# Interface mutations in a minibinder against a Sphingomonas OmpA family protein

The target is an OmpA family protein from Sphingomonas. The site spans a glycine-rich loop and the helix that follows it, together with a second helix and a short strand that runs into another loop. The binder is a 64-residue minibinder with three helices.

Target sequence: MTTGRSLKTLTLGCALAAIAGCQTSPPPPVVVPASFTPLGTTAPYLLGDVIGGQKARAAKMRAAKIRPLTPYEVPAYMADLGAELRRQTAGIGLDVLNVGGSIVIRIPATFTFDPGSAAVKATTDATLLEIARTVKTRNRTFVDVIAHTDTSGSPQTNAALSEKRAAAVATYLAGHGVTKARIASRGLGEAAPLYNPEADETQKAANRRIEIRLVPYRTF

Starting binder sequence: SNFDYNEDGKFSEQEIQEFIEEFEQNLEQQLQFLKKYGFSDENIEKQLGKDQKEFEELLKIIRQ

A model of the two together, with the target as the first chain:
Amino acid sequence: MTTGRSLKTLTLGCALAAIAGCQTSPPPPVVVPASFTPLGTTAPYLLGDVIGGQKARAAKMRAAKIRPLTPYEVPAYMADLGAELRRQTAGIGLDVLNVGGSIVIRIPATFTFDPGSAAVKATTDATLLEIARTVKTRNRTFVDVIAHTDTSGSPQTNAALSEKRAAAVATYLAGHGVTKARIASRGLGEAAPLYNPEADETQKAANRRIEIRLVPYRTF
Amino acid sequence: SNFDYNEDGKFSEQEIQEFIEEFEQNLEQQLQFLKKYGFSDENIEKQLGKDQKEFEELLKIIRQ
């Protein structure tokens, strides 16, 4: 018996119909404080967390025979990985951030995709290839690929576009040797902006991004 | 180590139940987040339905 209790009770169609079916007018403008929302304060899985839950993701790693880091090993391992990524991306100005012991590589969407497209641009290939090579050789992290839009357009369109973009980058990494068991992807559309409200095109461009999150796979 | 695991990928039924509980809680939290930000039922079903399918496949792999 597959566990019908949990997965069947989480079938989303029946539980969600009432909310979606009641939208008959444009939603009011979103009013959000002018402050920047840090990673991990509006989405429960950004800082130290992983897409799909820590235990489920660790089970995939264990089944793929990837050994976890001990807590003692984590700082040096992540420092080495971050230093190598910064070295490999130094010429192109990507942000490689340390966020709560994880690494976040922040890639502008315009480097990776034409407007409205989820096809990875040829001009980005060398950059993504170097990232894939480095991540492949340091295999004791989860790899979460998260795509974001600005607030232009509809939330539905932005959700769909960002999901396809995250999947495309995840597929690229898998195709270049990053073990699939390490990789998950999510499109967040406009739900987790760096700037909100967006004051100008520079801030909109900053919100349009792909984040590759490298989260240490560790014992607890 | 305090990681209770079969290094060849096998898991106890207790571990599997813990995975299910965490996955359900995670899915519910994500559902609430996506609804808050105006994702349609169709968008939510595509993203979280994919997660559910992948978790079901994981359970098939790790169950004895």

In the starting design, binder helix 2 runs past target G52 to A59 and on toward A191, while helix 3 meets target K60, A159, E163 and R186. Several residues near the binder's N-terminus gather around target R62. All structures and effects described here are computed predictions, and none has been confirmed by experiment. Each step makes one mutation in the best design so far and is compared with that design.

## Step 1: Q29N

Binder Q29, in helix 2, only grazes target P44 and Y45. Shortening it to asparagine weakens the modelled interaction. The variant cannot be placed reliably on the target, and the faint original contacts do not explain the loss.

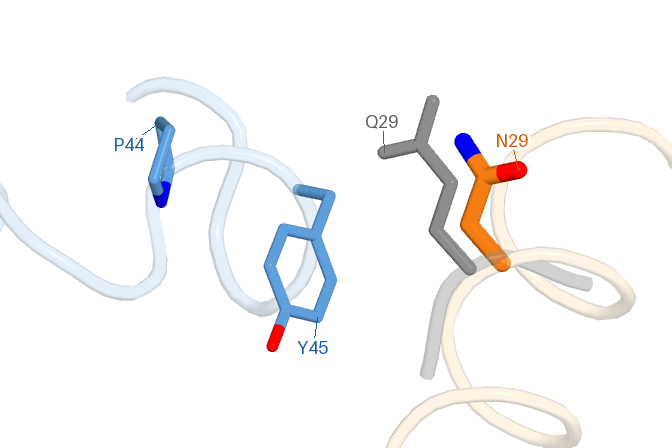
Q29N beside target P44 and Y45, with the old side chain in gray, the new one in orange and target residues in blue. These views use one predicted model apiece and draw its polar contacts as dashes; some don't hold up in repeat predictions, and the text doesn't count them.

## Step 2: Q47Y

In helix 3, binder Q47 rests against target E163 and hydrogen bonds to R186 and the backbone of G187. With tyrosine here, the modelled interaction gets weaker. No dependable binding mode emerges; a rigid aromatic ring probably cannot reproduce the amide's hydrogen bonds along the target strand.

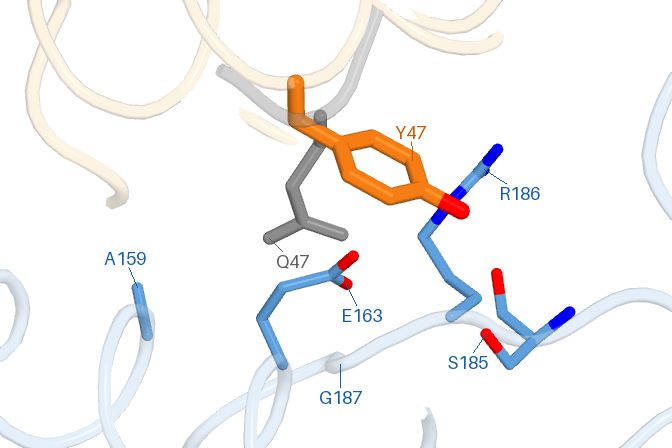
Q47Y laid onto the earlier design's pose, near target E163, R186 and G187.

## Step 3: F3E

F3E puts a charge in place of a helix 1 ring that brushes target R62 and T219. The strength of the modelled interaction is essentially unchanged, and F3 stays. The binder shifts and E3 finds no lasting partner, suggesting that this position contributes little.

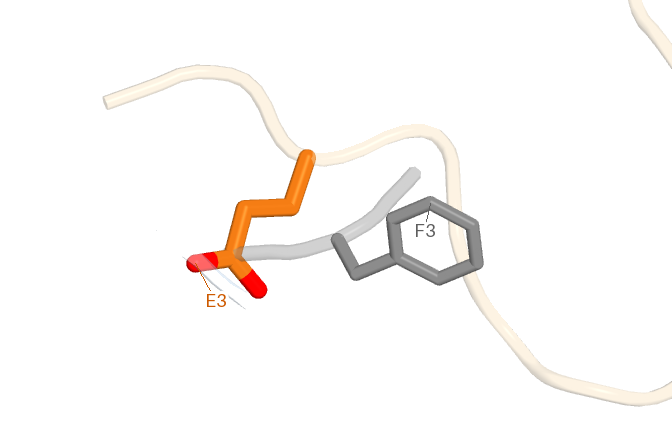
F3E with the old binder laid onto the new pose and no target residue near enough to draw.

## Step 4: N26S

Binder N26 lies in helix 2, against target G52 and G53. Serine gives a weaker modelled interaction and leaves the binder's placement uncertain. Glycines expose their backbone to a close partner, and serine may be too short to reach it.

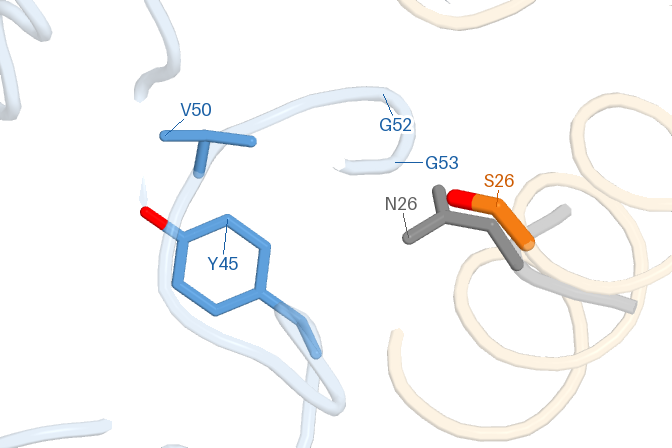
N26S near target Y45, V50, G52 and G53.

## Step 5: D8E

This mutation lengthens an acidic binder loop residue that has only marginal contact with target K65. The modelled interaction holds about level, so D8 is retained. In a shifted pose, E8 makes a backbone hydrogen bond to target R62, with no evident net benefit.

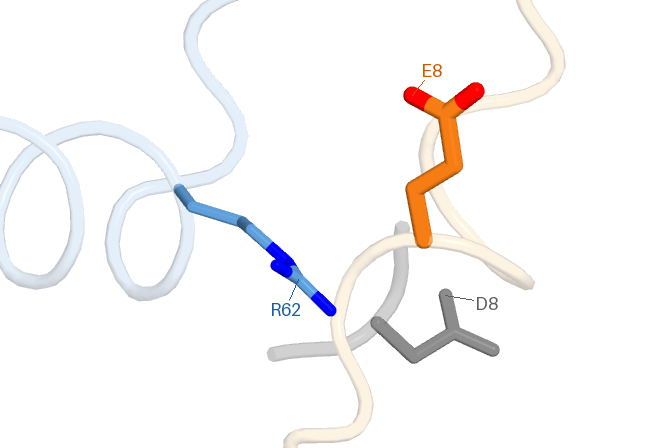
D8E beside target R62, with the old binder laid onto the new pose.

## Step 6: F33W

Binder F33, in helix 2, sits against target A191. When it is enlarged to tryptophan, the modelled interaction weakens. The complex is no longer predicted with confidence, perhaps because the indole is too bulky for the space between target Y45 and A191.

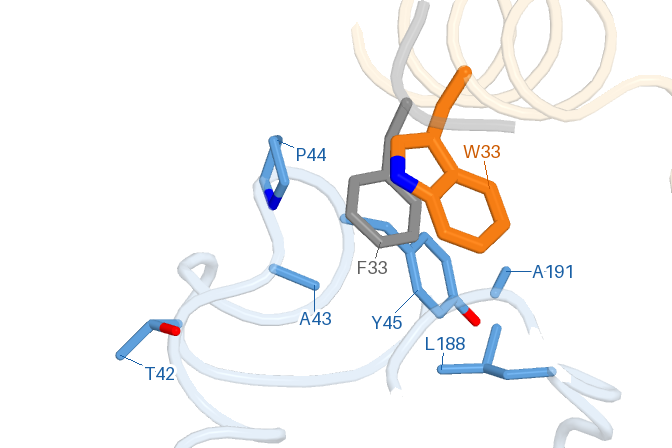
F33W among target P44, Y45, L188 and A191.

## Step 7: Y37N

At the end of helix 2, binder Y37 also leans on target A191. Replacing it with asparagine makes the modelled interaction stronger, and Y37N is carried forward. N37 touches the same alanine, so the contacts do not account for the gain. A small polar residue may simply fit this helix end more easily.

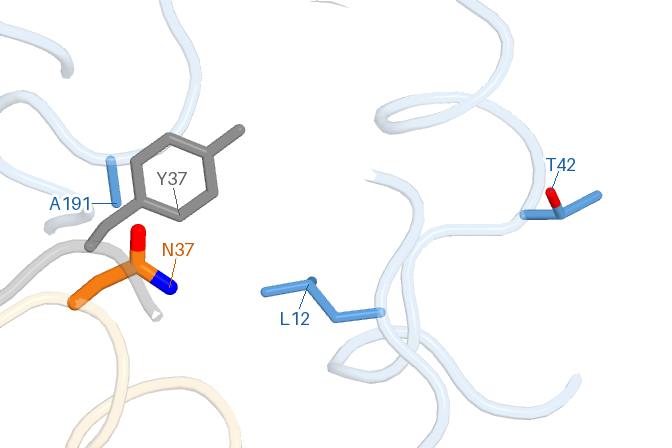
Y37N with target L12, T42 and A191.

## Step 8: E54A

In the best design so far, which now carries Y37N, binder E54 in helix 3 forms a salt bridge with target K60. Trimming it to alanine leaves the modelled interaction weaker. A54 has no stable contact, and although binder L58 gains one with target A56, this apparently does not make up for the lost charge pair.

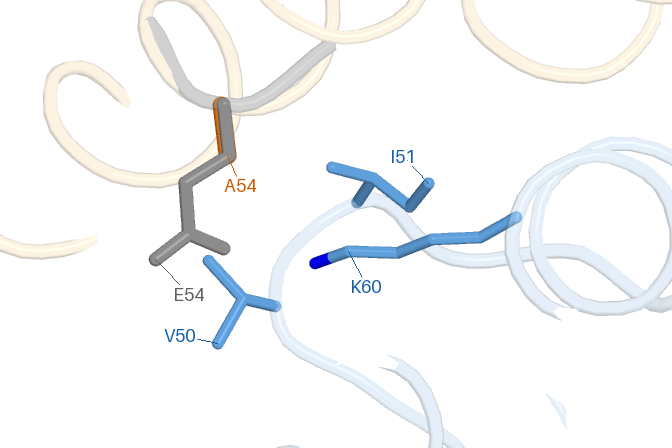
E54A near target V50, I51 and K60.

## Step 9: F39W

From the loop between helices 2 and 3, binder F39 nestles against target A159 and L188. The modelled interaction becomes much weaker with tryptophan. No reliable pose is found, which suggests that this hydrophobic patch has room for a phenyl ring but little more.

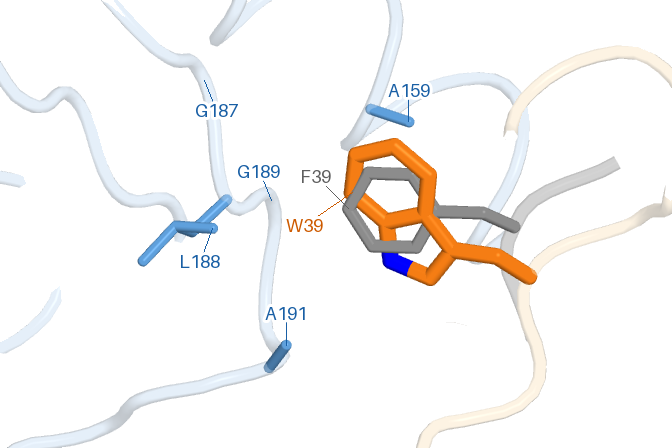
F39W among target A159, G187, L188 and A191.

## Step 10: N26H

Binder N26, which at this stage contacts target L47 and G52, is changed to histidine. A large weakening of the modelled interaction follows. Yet H26 lies against target G52 and G53 and hydrogen bonds to the G52 backbone, while binder L58 picks up target A56. These contacts leave the loss unexplained, although the pose moves and the ring may be displacing helix 2. Taken with N26S, the result points to a narrow size preference.

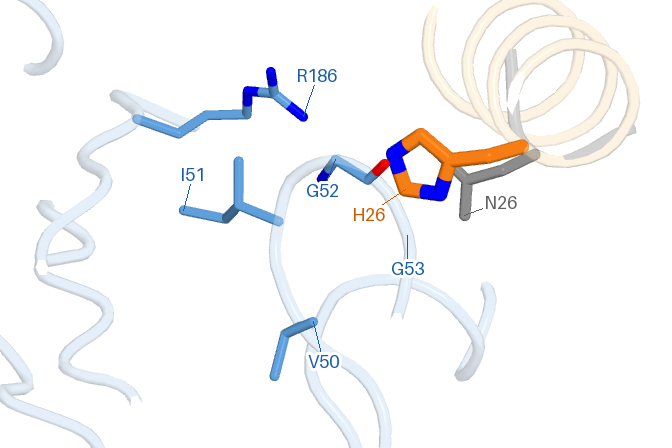
N26H near target G52, G53 and R186, with the old binder laid onto the new pose.

## Step 11: E18Y

Binder E18, in helix 2, is just within reach of target K55. Tyrosine at this position greatly weakens the modelled interaction. Y18 presses against the lysine, while binder E22 loses its packing against target Q54. Removing a negative charge near K55 and disturbing a neighbouring contact may both contribute.

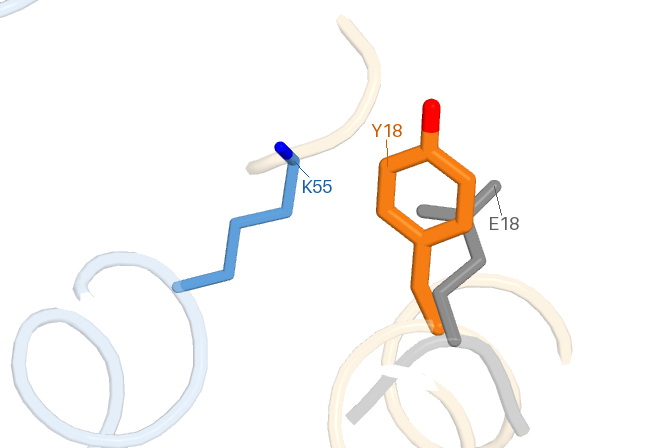
E18Y beside target K55.

## Step 12: D8L

Binder D8 now has no persistent target contact, and this step makes the loop position hydrophobic. The modelled interaction is neither clearly stronger nor weaker, and the mutation is not kept. L8 meets target K65 as the binder repositions. As with D8E, an added contact at this edge seems to matter little.

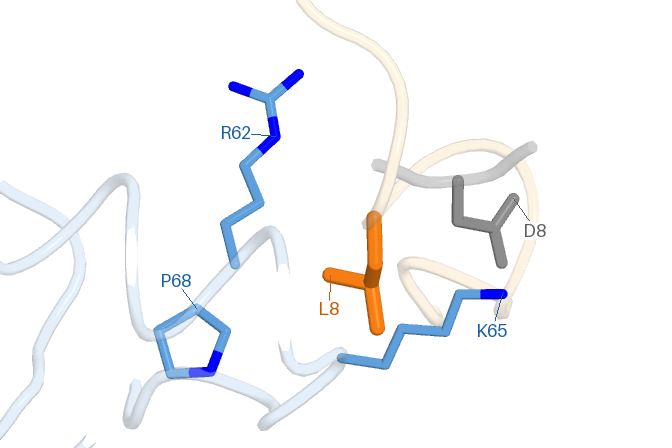
D8L near target R62, K65 and P68, with the old binder laid onto the new pose.

## Step 13: S40L

Binder S40, in the loop just before helix 3, touches target Q156. With leucine in its place, the modelled interaction is far weaker and the binding mode is poorly defined. Serine often caps the start of a helix, so leucine may remove that support, crowd the target glutamine, or both.

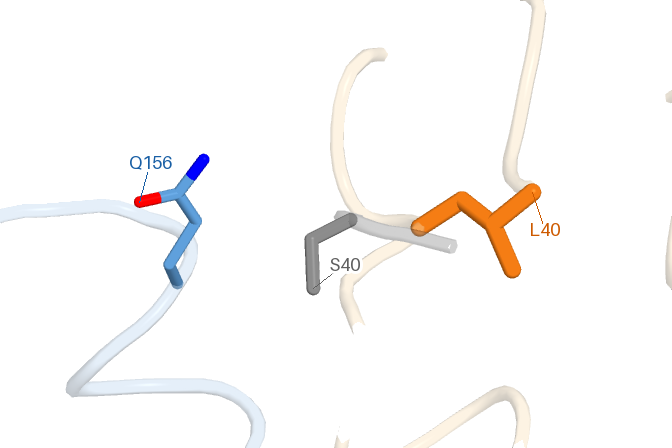
S40L laid onto the earlier design's pose, beside target Q156.

## Step 14: E22Q

In helix 2, binder E22 lies against target G53, Q54 and K55 and hydrogen bonds to the backbone of Q54, K55 and A56, the first turn of a target helix. Its neutral counterpart, glutamine, makes the modelled interaction weaker.

Q22 loses the bond to target A56 and the packing against Q54. The shifted pose brings binder Y5 onto target P68, binder F23 onto target A56, and binder N26 into a hydrogen bond with the target G52 backbone. These additions apparently cannot replace a carboxylate, which suits the free NH groups and partial positive charge at a helix N-terminus.

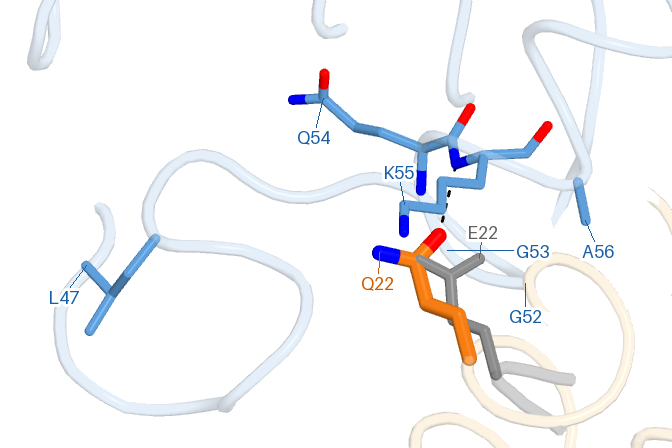
E22Q beside target G53, Q54, K55 and A56.

## Step 15: E22D

The same binder glutamate, bonded to the backbone of target Q54, K55 and A56, is shortened by one methylene. The modelled interaction gets stronger, and E22D joins Y37N in the best design so far.

D22 keeps those backbone bonds as the pose adjusts. Binder F23 now reaches target A56, and binder N26 touches target G53 and bonds to the G52 backbone. Similar neighbouring contacts appear with E22Q, so the likely advantage of aspartate is that it allows them while preserving the charged helix cap.

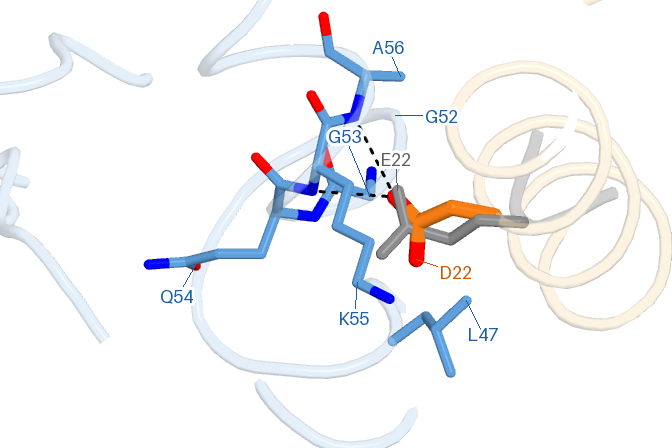
E22D beside target G52, G53, Q54, K55 and A56.

## Step 16: D22L

Leucine replaces binder D22, which contacts target G53 and K55 and caps the backbone from Q54 to A56. The modelled interaction weakens sharply, and no trustworthy pose remains. A leucine side chain cannot accept hydrogen bonds, so it would presumably cover the target's NH groups without satisfying them.

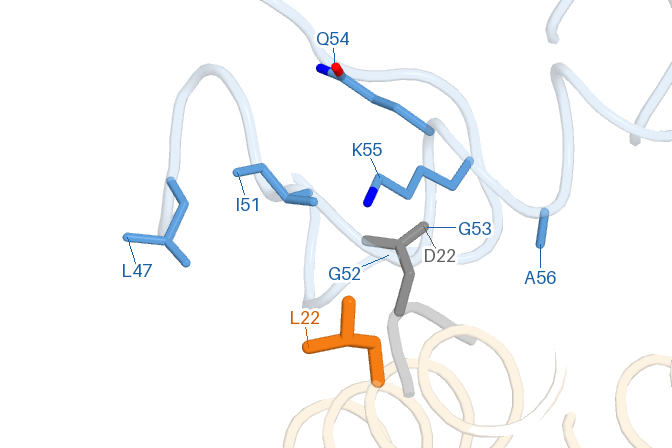
D22L beside target G53, Q54, K55 and A56.

## Step 17: F19I

Binder F19, one turn from D22 in helix 2, rests on target K55 and A59. Exchanging it for isoleucine makes the modelled interaction much stronger, and the mutation is carried forward.

I19 keeps both contacts and adds target A56. As the binder resettles, its E18 forms a salt bridge with target K55 and its F39 reaches target G187, although its Q47 loses the hydrogen bond to target R186. A compact branched side chain probably fits this alanine-rich helix face better than a ring does.

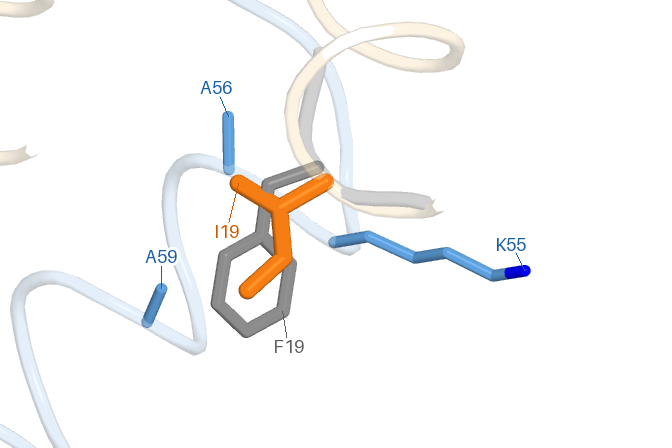
F19I against target K55, A56 and A59.

## Step 18: Y5F

Binder Y5, in helix 1, now lies against target P68 and T219. Removing its hydroxyl leaves the modelled interaction about as strong as before, and tyrosine is retained. The pose shifts and F5 makes no consistent contact, so this packing appears dispensable.

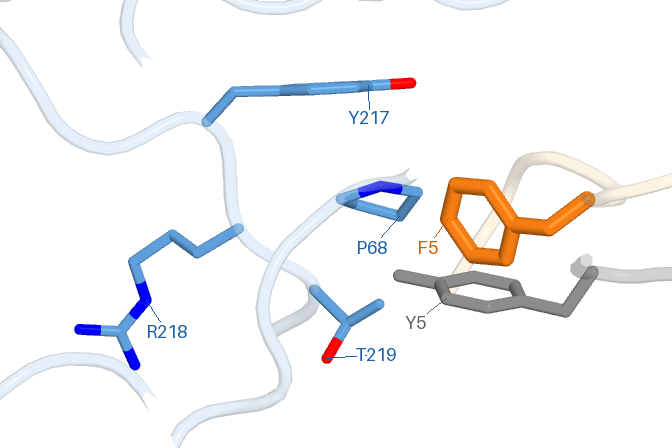
Y5F near target P68, Y217, R218 and T219.

## F19I+E22D+Y37N

The best design overall is F19I+E22D+Y37N. Its modelled interaction is much stronger than that of the starting design, and its interface is predicted with confidence.

Final binder sequence: SNFDYNEDGKFSEQEIQEIIEDFEQNLEQQLQFLKKNGFSDENIEKQLGKDQKEFEELLKIIRQ

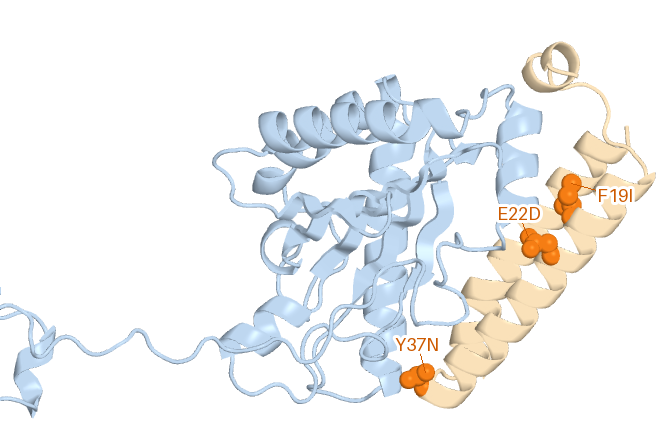
The whole final complex, with the target in pale blue, the binder in pale orange and the side chains of F19I+E22D+Y37N as orange spheres.

## What the target wants from a binder

The predictions favor a short carboxylate at binder position 22 to cap the target helix at Q54 to A56. Aspartate outperforms glutamate, whereas glutamine and leucine each fall behind the acid they replace. Nearby, they favor isoleucine at binder position 19 against target K55, A56 and A59, and asparagine at binder position 26 against the glycine loop, where both serine and histidine fare worse.

Around target A159, L188 and A191, the models prefer phenylalanine to tryptophan at binder positions 33 and 39, and asparagine to tyrosine at 37. They also favor keeping binder Q47 beside the target strand, binder S40 beside target Q156 and, for unclear reasons, binder Q29.

Acidic binder residues match the site's basic side chains. Binder E18 and E54 pair with target K55 and K60, and the neutral replacements tried weaken the modelled interaction. Binder E15 and D51 likewise pair with target R62 and R186, though their contributions are untested. The mutations at binder positions 3, 5 and 8 make little difference. Overall, the predictions favor compact side chains that meet the target's backbone and charges, and disfavor added bulk or lost carboxylates within the main contact surface.